A proline, flanked by isoleucines in a loop beside a short helix, marked this site on the regulatory protein GemA from Maridesulfovibrio sp. The starting design was a 69-residue minibinder that laid its first helix across the site, with support from its third. Every structure and outcome here was computed rather than measured, each effect coming from a comparison of predicted interfaces.

Target sequence: MTNHKKALIQKAAIGRRQIPIDDEAYYTLLRTRYGVESSKDLSVKQLGDLLGLYSRQFGWEPKPKMKKGKAPKAKAAQAQVRLIFVLWRQLAELGEIRDGSREATVSWVQKQTVCDEQPEGCADPNWLTPKQASGLVERLKKWQERVERRLKTGS

Starting binder, the first parent sequence: SRRRRLYYQLLAYIVILRFLAPKASPRKRRIIRRMIREIRDVVNSDASERVRSRARRRARRVVRAILAQ

A model of the two together, with the target as the first chain:
């Protein structure tokens, strides 16, 4: 067994203890997705997939904390924030959204960013992180695509 | 928080159910799709801890039933 694989197995074990997933769900996932009873039996490729699920789907944050203040680099680019407002207004122009105002956009952004760590959401779009802003842009583009597809088929 | 833990547990069941669906019979696949929809409604509706807990128990039962031979 390679040192690389040993390190991945160890990382998966650490992450297992840190994610909020119960044992039954976890072992069911191992059996159904990977065909194994233990993470020790996973291939390197499968371990990478599992660690990805930890982060993307199971709320794993492997780095304990960033000791810095308010990272100025944590803010989304102005162009990305403007794009959110543009896409919202375009949905309003398509008739999907009744209120295309900046105030309505801000309210929607705040609601979309509510989470356990930030129960009030992000009240000011200029303080969105790049990841938050990118996610909101993606949601708005997908929403617009659905609306345009619906209009194209004569609904 | 416990409500947050339940949220991620429900997402885990969606991952499991989505993996099971293509391998399932048409009847089992319909049950799976209905369960996924139920989970999505719960996670998207700002549901209480009690509602999330009930959905998780139901998801567990569905997965067990699908896997039973």

## Candidate 1

I16L changed a first-helix isoleucine that rested against target A25, T28 and L29. The edit was predicted to be deleterious. The binder could not be placed reliably. Since leucine is the same size but branches farther from the backbone, this patch probably selected for shape as well as hydrophobicity.

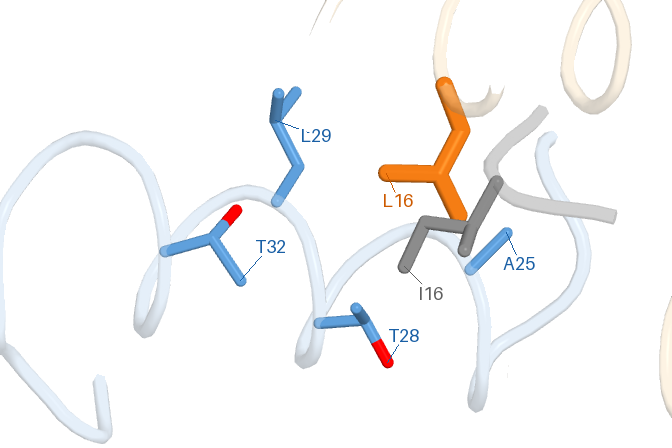
I16L beside target A25, T28, L29 and T32, with the old side chain gray, the new one orange and target residues blue. In every panel, a dashed line is a polar contact in that particular model; only those that persist from model to model count as bonds in the text.

## Candidate 2

Y8D replaced a first-helix tyrosine covering target P20, Q57, F58 and G59, and L67M a third-helix leucine touching target T32. The prediction was strongly deleterious, with no dependable placement. A charge against proline and phenylalanine was a plausible cost, though the edits were not separated.

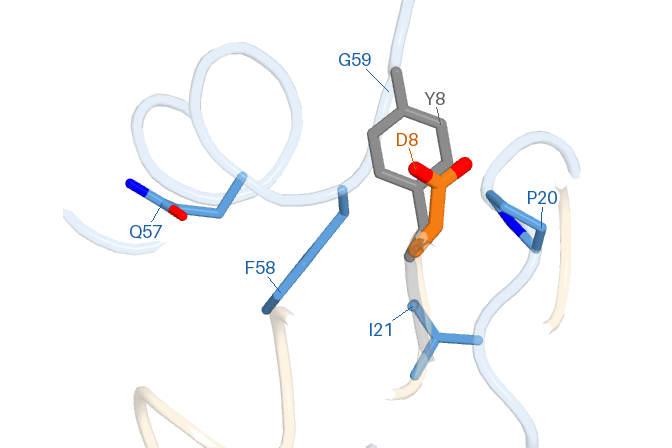
Y8D with target P20, I21, Q57, F58 and G59.

## Candidate 3

S1L, I16F, R64E and L67F came together. Binder S1 had no lasting contact, I16 met target A25, T28 and L29, R64 formed a salt bridge with target E24, and L67 touched target T32. The set was predicted to be deleterious and left the binding mode uncertain. Crowding at position 16 or repulsion from target E24 could have contributed.

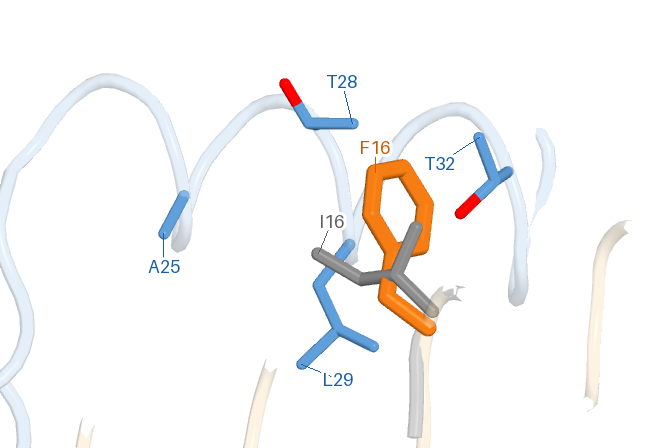
I16F with target A25, T28, L29 and T32.

## Candidate 4

Q9R altered a glutamine that hydrogen-bonded to the backbone of target P20 and touched target I21. V15I enlarged a valine against target L53 and Q57. The pair came out deleterious in the prediction, without a trustworthy complex. Either larger side chain may have fitted poorly.

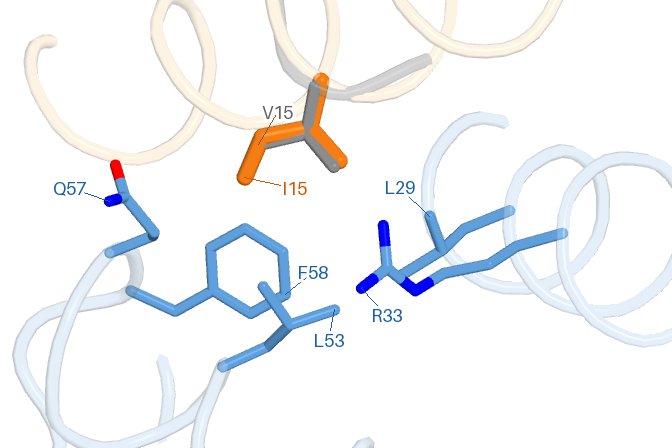
V15I with target L29, R33, L53, Q57 and F58.

## Candidate 5

R60E reversed the charge of a third-helix arginine that lay against target E24 in a salt bridge. This was predicted to be deleterious. No reliable arrangement emerged, probably because attraction to the glutamate had become repulsion.

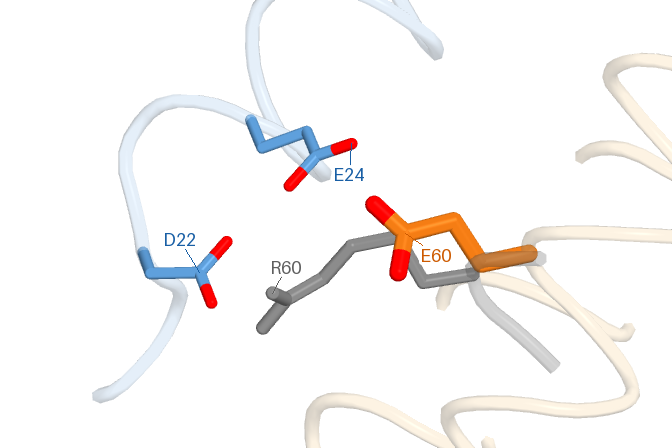
R60E with target D22 and E24.

## Candidate 6

L11I changed a first-helix leucine that only grazed target Q57. The edit was predicted to be strongly beneficial and entered the parent sequence. I11 settled against target Q57, although binder Q9 lost touch with target I21 and binder R56 lost its salt bridge to target D22. Branching near the backbone may have seated the helix better, but the contacts hardly explained so large a gain.

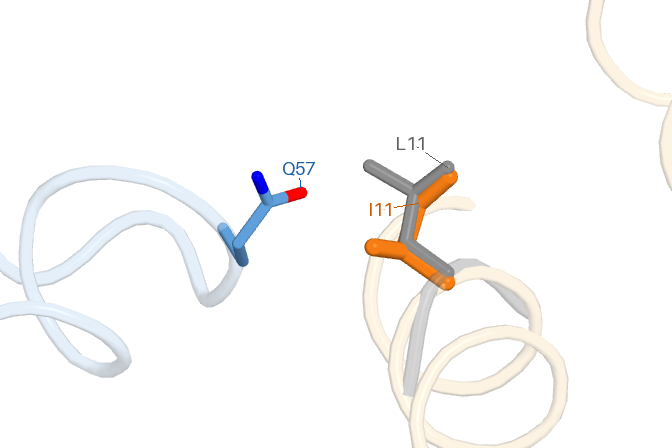
L11I with target Q57.

## Candidate 7

Y8I replaced the tyrosine over target P20, Q57, F58 and G59, while R64H replaced the arginine paired with target E24. A strongly deleterious effect was predicted. The binder shifted, and its R18 reached target E120. I8 kept only target P20 and F58, and H64 scarcely reached target E24. Either loss, or the shift itself, might have mattered.

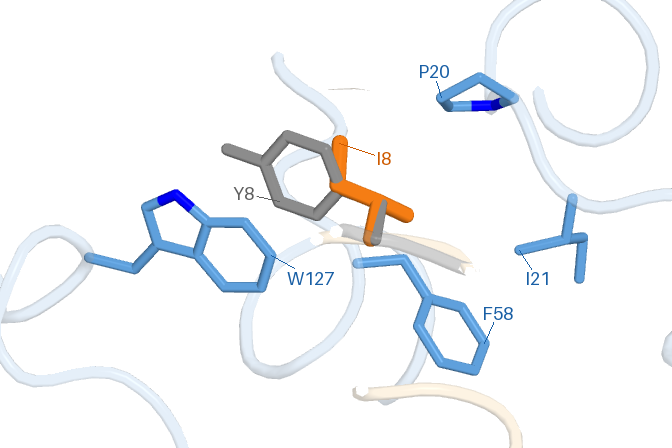
Y8I with target P20, I21, F58 and W127.

## Candidate 8

I11M, A12N, L20H and R64K were combined. Binder I11 had touched target Q57, A12 target I21 and F58, and L20 target T32, while R64 paired with target E24. The combination was predicted to be strongly deleterious, and its position on the target was unresolved. Asparagine may have been too large and polar for the alanine's hydrophobic niche, though no edit was isolated.

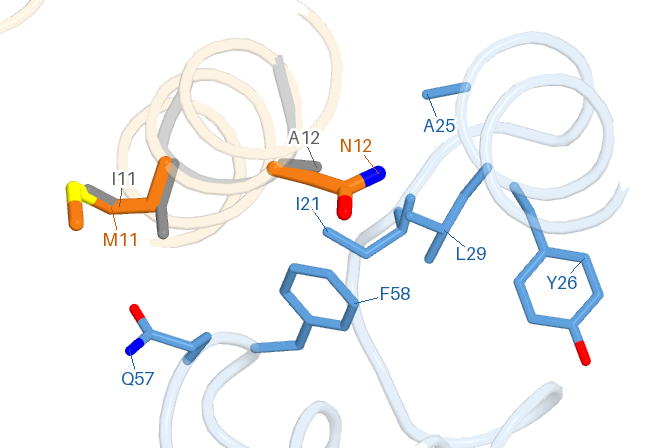
A12N and I11M with target I21, A25, Y26, L29, Q57 and F58.

## Candidate 9

I16F put a ring in place of the isoleucine against target A25, T28 and L29. S45N changed a loop serine with no regular target contact. The predicted effect was strongly deleterious, with no credible docking. The ring was the likelier cause, consistent with a patch that suited isoleucine's shape.

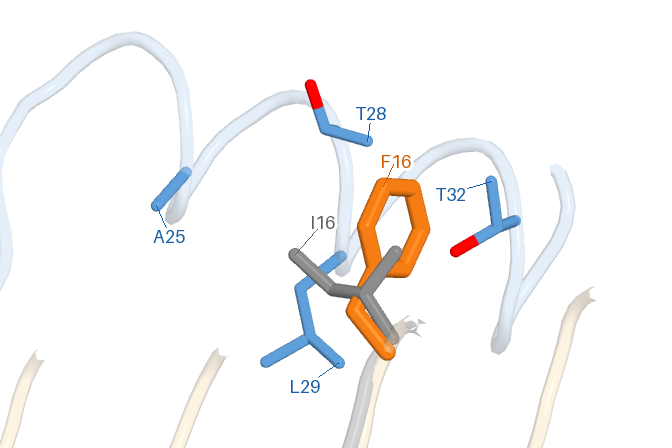
I16F with target A25, T28, L29 and T32.

## Candidate 10

Y8V shrank the tyrosine over target P20, Q57, F58 and G59, and Q9N shortened the glutamine bonded to the backbone of target P20. Together they were predicted to be strongly beneficial, and both joined the parent sequence.

The binder moved. V8 lay against target P20, I21 and F58, while N9 hydrogen-bonded to the backbone of target P20 and D22 and touched target I21 and D22. Binder R4 gained contact with target P20, and binder V15 and R18 with target E120. The shorter pair may have let the helix sit closer to the loop, but neither edit could be credited alone.

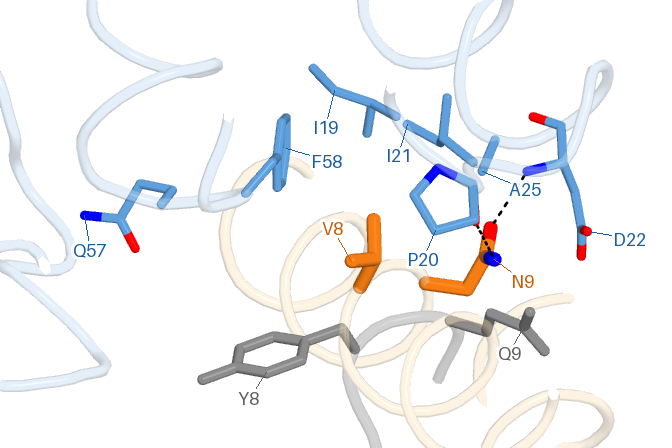
Y8V and Q9N with target I19, P20, I21, D22, A25, Q57 and F58.

## Candidate 11

V62T added polarity at a third-helix position away from the target. It was predicted to be neutral, so the parent sequence stood. T62 also stayed clear of the interface, which probably explained the tolerance, though binder V15 lost contact with target E120.

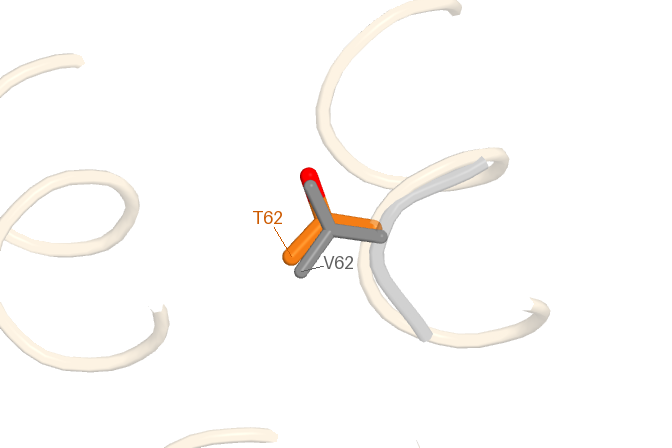
V62T, with no target residue near enough to draw.

## Candidate 12

R56Q removed the charge from a third-helix arginine that, in this parent sequence, again formed a salt bridge with target D22. The prediction was neutral, and the edit was not kept. Q56 only brushed target D22. Binder I16 gained target T32, while N9 lost its bond to target P20, and both N9 and A12 lost target I21. The salt bridge appeared dispensable.

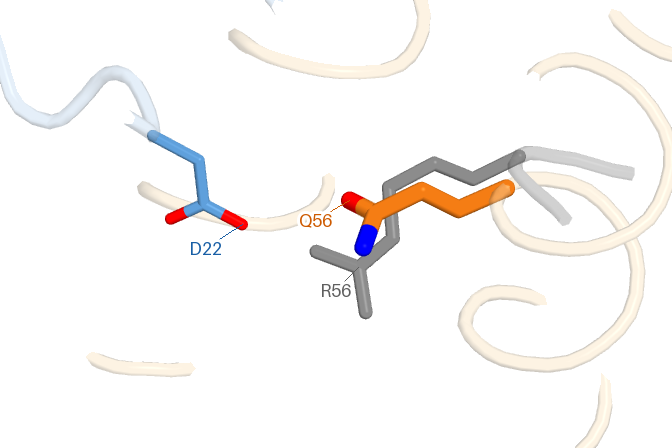
R56Q with target D22.

## Candidate 13

Y7K, A12S, F19L and R60E were made at once. Binder Y7 had touched target W127 and bonded to the backbone of target A123. A12 met target I21 and F58, F19 met target T32 and R33, and R60 lay against target E24. These edits were predicted to be strongly deleterious and gave no convincing complex. R60E had been unfavorable alone, but the others may have added to the cost.

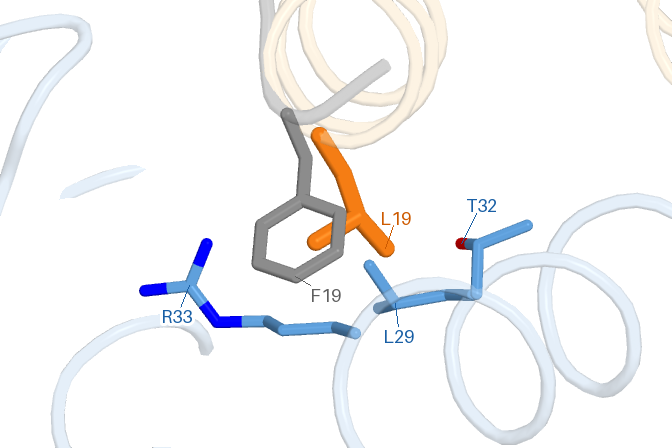
F19L with target L29, T32 and R33.

## Candidate 14

Y7H, L10I, R18E and F19A all fell in the first helix. Binder Y7 contacted target A123 and W127, L10 had no consistent partner, and F19 rested on target T32 and R33. R18 bonded to the backbone of target P119 and paired with target E120. The set was predicted to be beneficial and was carried into the parent sequence.

H7 kept target W127, A19 kept target T32 and R33, and I10 and E18 had no stable contacts. Binder V8 gained target I19, V15 traded target E120 for L29, and K23 bonded to the backbone of target T32. Binder R4 lost target P20, and A12 lost target I21. Less bulk at position 19 may have let this end of the helix approach the target, though the edits were not tested singly.

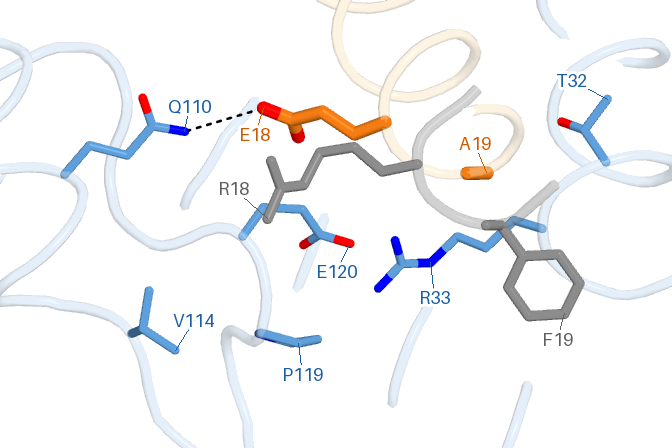
F19A and R18E with target T32, R33, Q110, V114, P119 and E120.

## Candidate 15

R5V, Y13F, I16M and L67W were tried together. Binder R5 had touched target P20 and paired with target D22. Y13 met target A25, I16 met target A25, T28 and L29, and L67 met target T32. The outcome was predicted to be strongly deleterious, with the binder's placement in doubt. This fitted the earlier sensitivity of position 16 without proving it responsible.

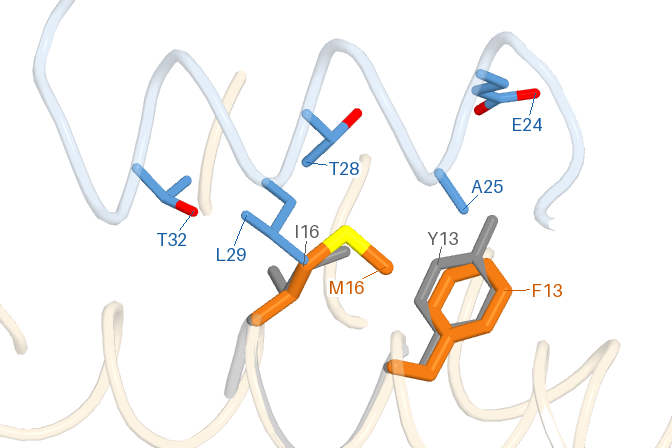
I16M and Y13F with target E24, A25, T28, L29 and T32.

## Candidate 16

R4N changed an arginine that skimmed target Q18, P20 and F58, and R64H changed the partner of target E24. Predicted to be neutral, the pair was left behind. N4 grazed target P20, and H64 hydrogen-bonded to target E24. Binder R60 regained its salt bridge to that glutamate, perhaps compensating, while N9 added a bond to target D22 and I16 reached target T32.

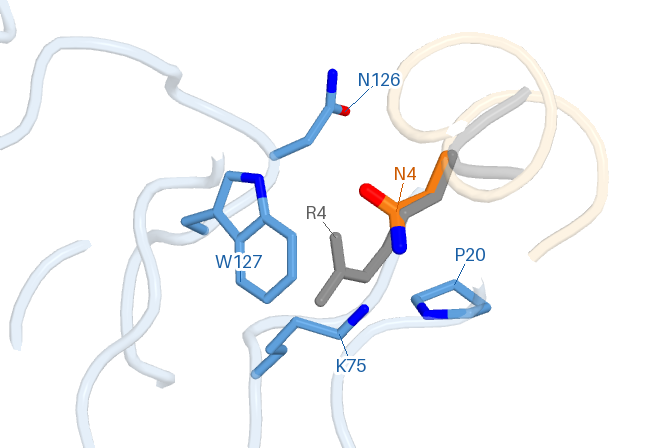
R4N with target P20, K75, N126 and W127.

## Candidate 17

R5W replaced the arginine on target P20 and D22, and R37L a second-helix arginine that faintly touched target E103. The predicted effect was neutral, leaving the parent sequence unchanged. W5 covered target P20 and D22 and hydrogen-bonded to the latter, while L37 had no persistent contact. Binder R4 returned to target P20, and R56 paired with target D22. These contacts may have offset the lost salt bridge.

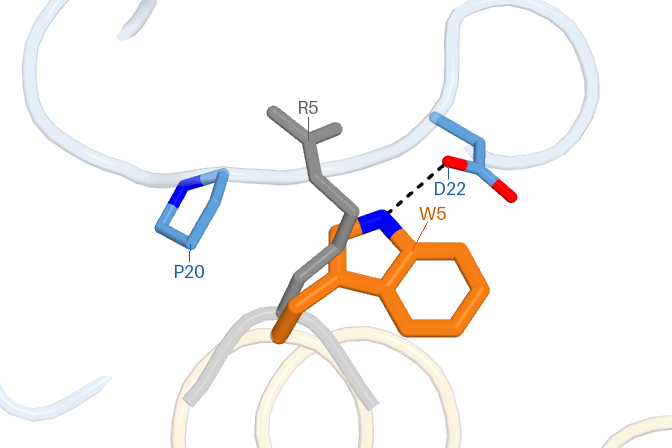
R5W with target P20 and D22.

## Candidate 18

Y13W enlarged the ring on target A25, and K23R replaced the lysine bonded to the backbone of target T32. The edits were predicted to be neutral and were not adopted. W13 spread across target E24, A25 and T28, R23 preserved the bond, and binder I16 reached target T32. Wider coverage here apparently added little.

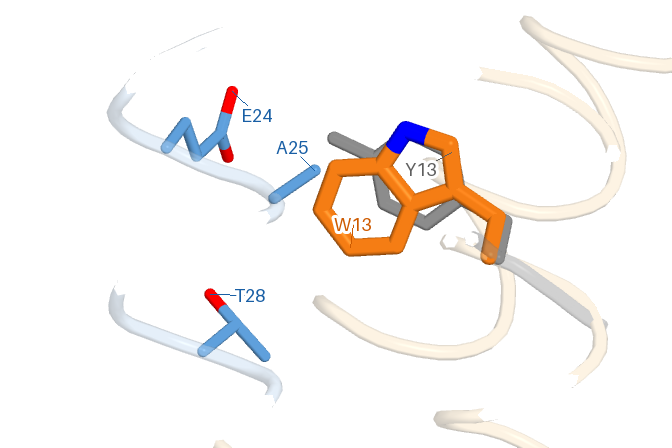
Y13W with target E24, A25 and T28.

## Candidate 19

V8Y restored tyrosine where valine had met target I19, P20, I21 and F58. E18T changed a glutamate with no fixed partner. The prediction was neutral, and the parent sequence was retained. Y8 touched target P20, Q57, F58, G59 and W127, hydrogen-bonding to the last, and T18 met target E120. Binder H7 bonded to target D124, A12 regained target I21, and I14 reached target A123. Valine and tyrosine seemed to offer comparable ways of filling this position.

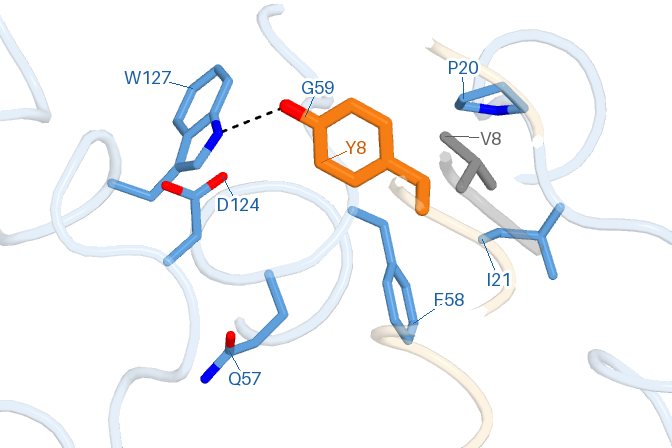
V8Y with target P20, I21, Q57, F58, G59, D124 and W127.

## The final parent sequence

Candidate 14 was the best overall, carrying Y7H, Y8V, Q9N, L10I, L11I, R18E and F19A. Its interface was modelled with confidence, and it was predicted to be a large improvement on the start.

Final binder: SRRRRLHVNIIAYIVILEALAPKASPRKRRIIRRMIREIRDVVNSDASERVRSRARRRARRVVRAILAQ

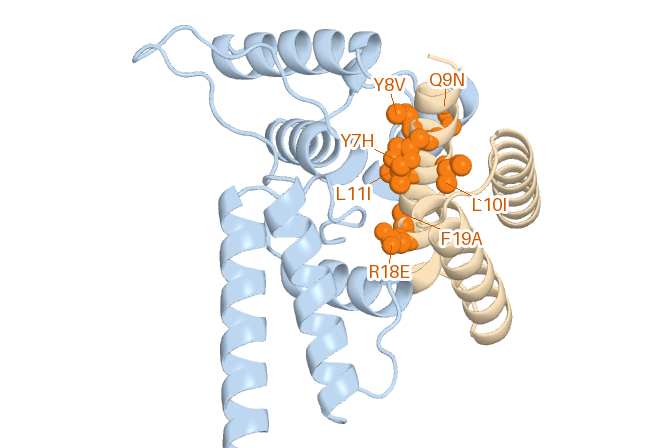
The final complex, with the target pale blue, the binder pale orange and side chains that differ from the start as orange spheres.

The predictions favored a first helix with mostly compact side chains facing the target. The clearest preferences were isoleucine at binder position 16, against target A25, T28 and L29, and isoleucine over leucine at 11, against target Q57 and F58. Valine at 8, alanine at 12 and valine at 15 completed the hydrophobic contact around target F58, with tyrosine also acceptable at 8. With less certainty, since these edits came in groups, the predictions favored asparagine at 9 for bonding to the target's P20 loop, histidine at 7 beside target W127, and alanine at 19 near target T32 and R33.

Around that core, the predictions favored basic or hydrogen-bonding side chains at binder positions 5, 60 and 64, facing target D22 and E24, and a basic residue at 23 reaching the backbone of target T32. Individual salt bridges often seemed replaceable, and extra contacts did not by themselves bring a gain. The predictions argued most directly against glutamate at binder position 60 and against replacing I16. More tentatively, they disfavored acidic residues at 8 and 64 and polar ones at 12.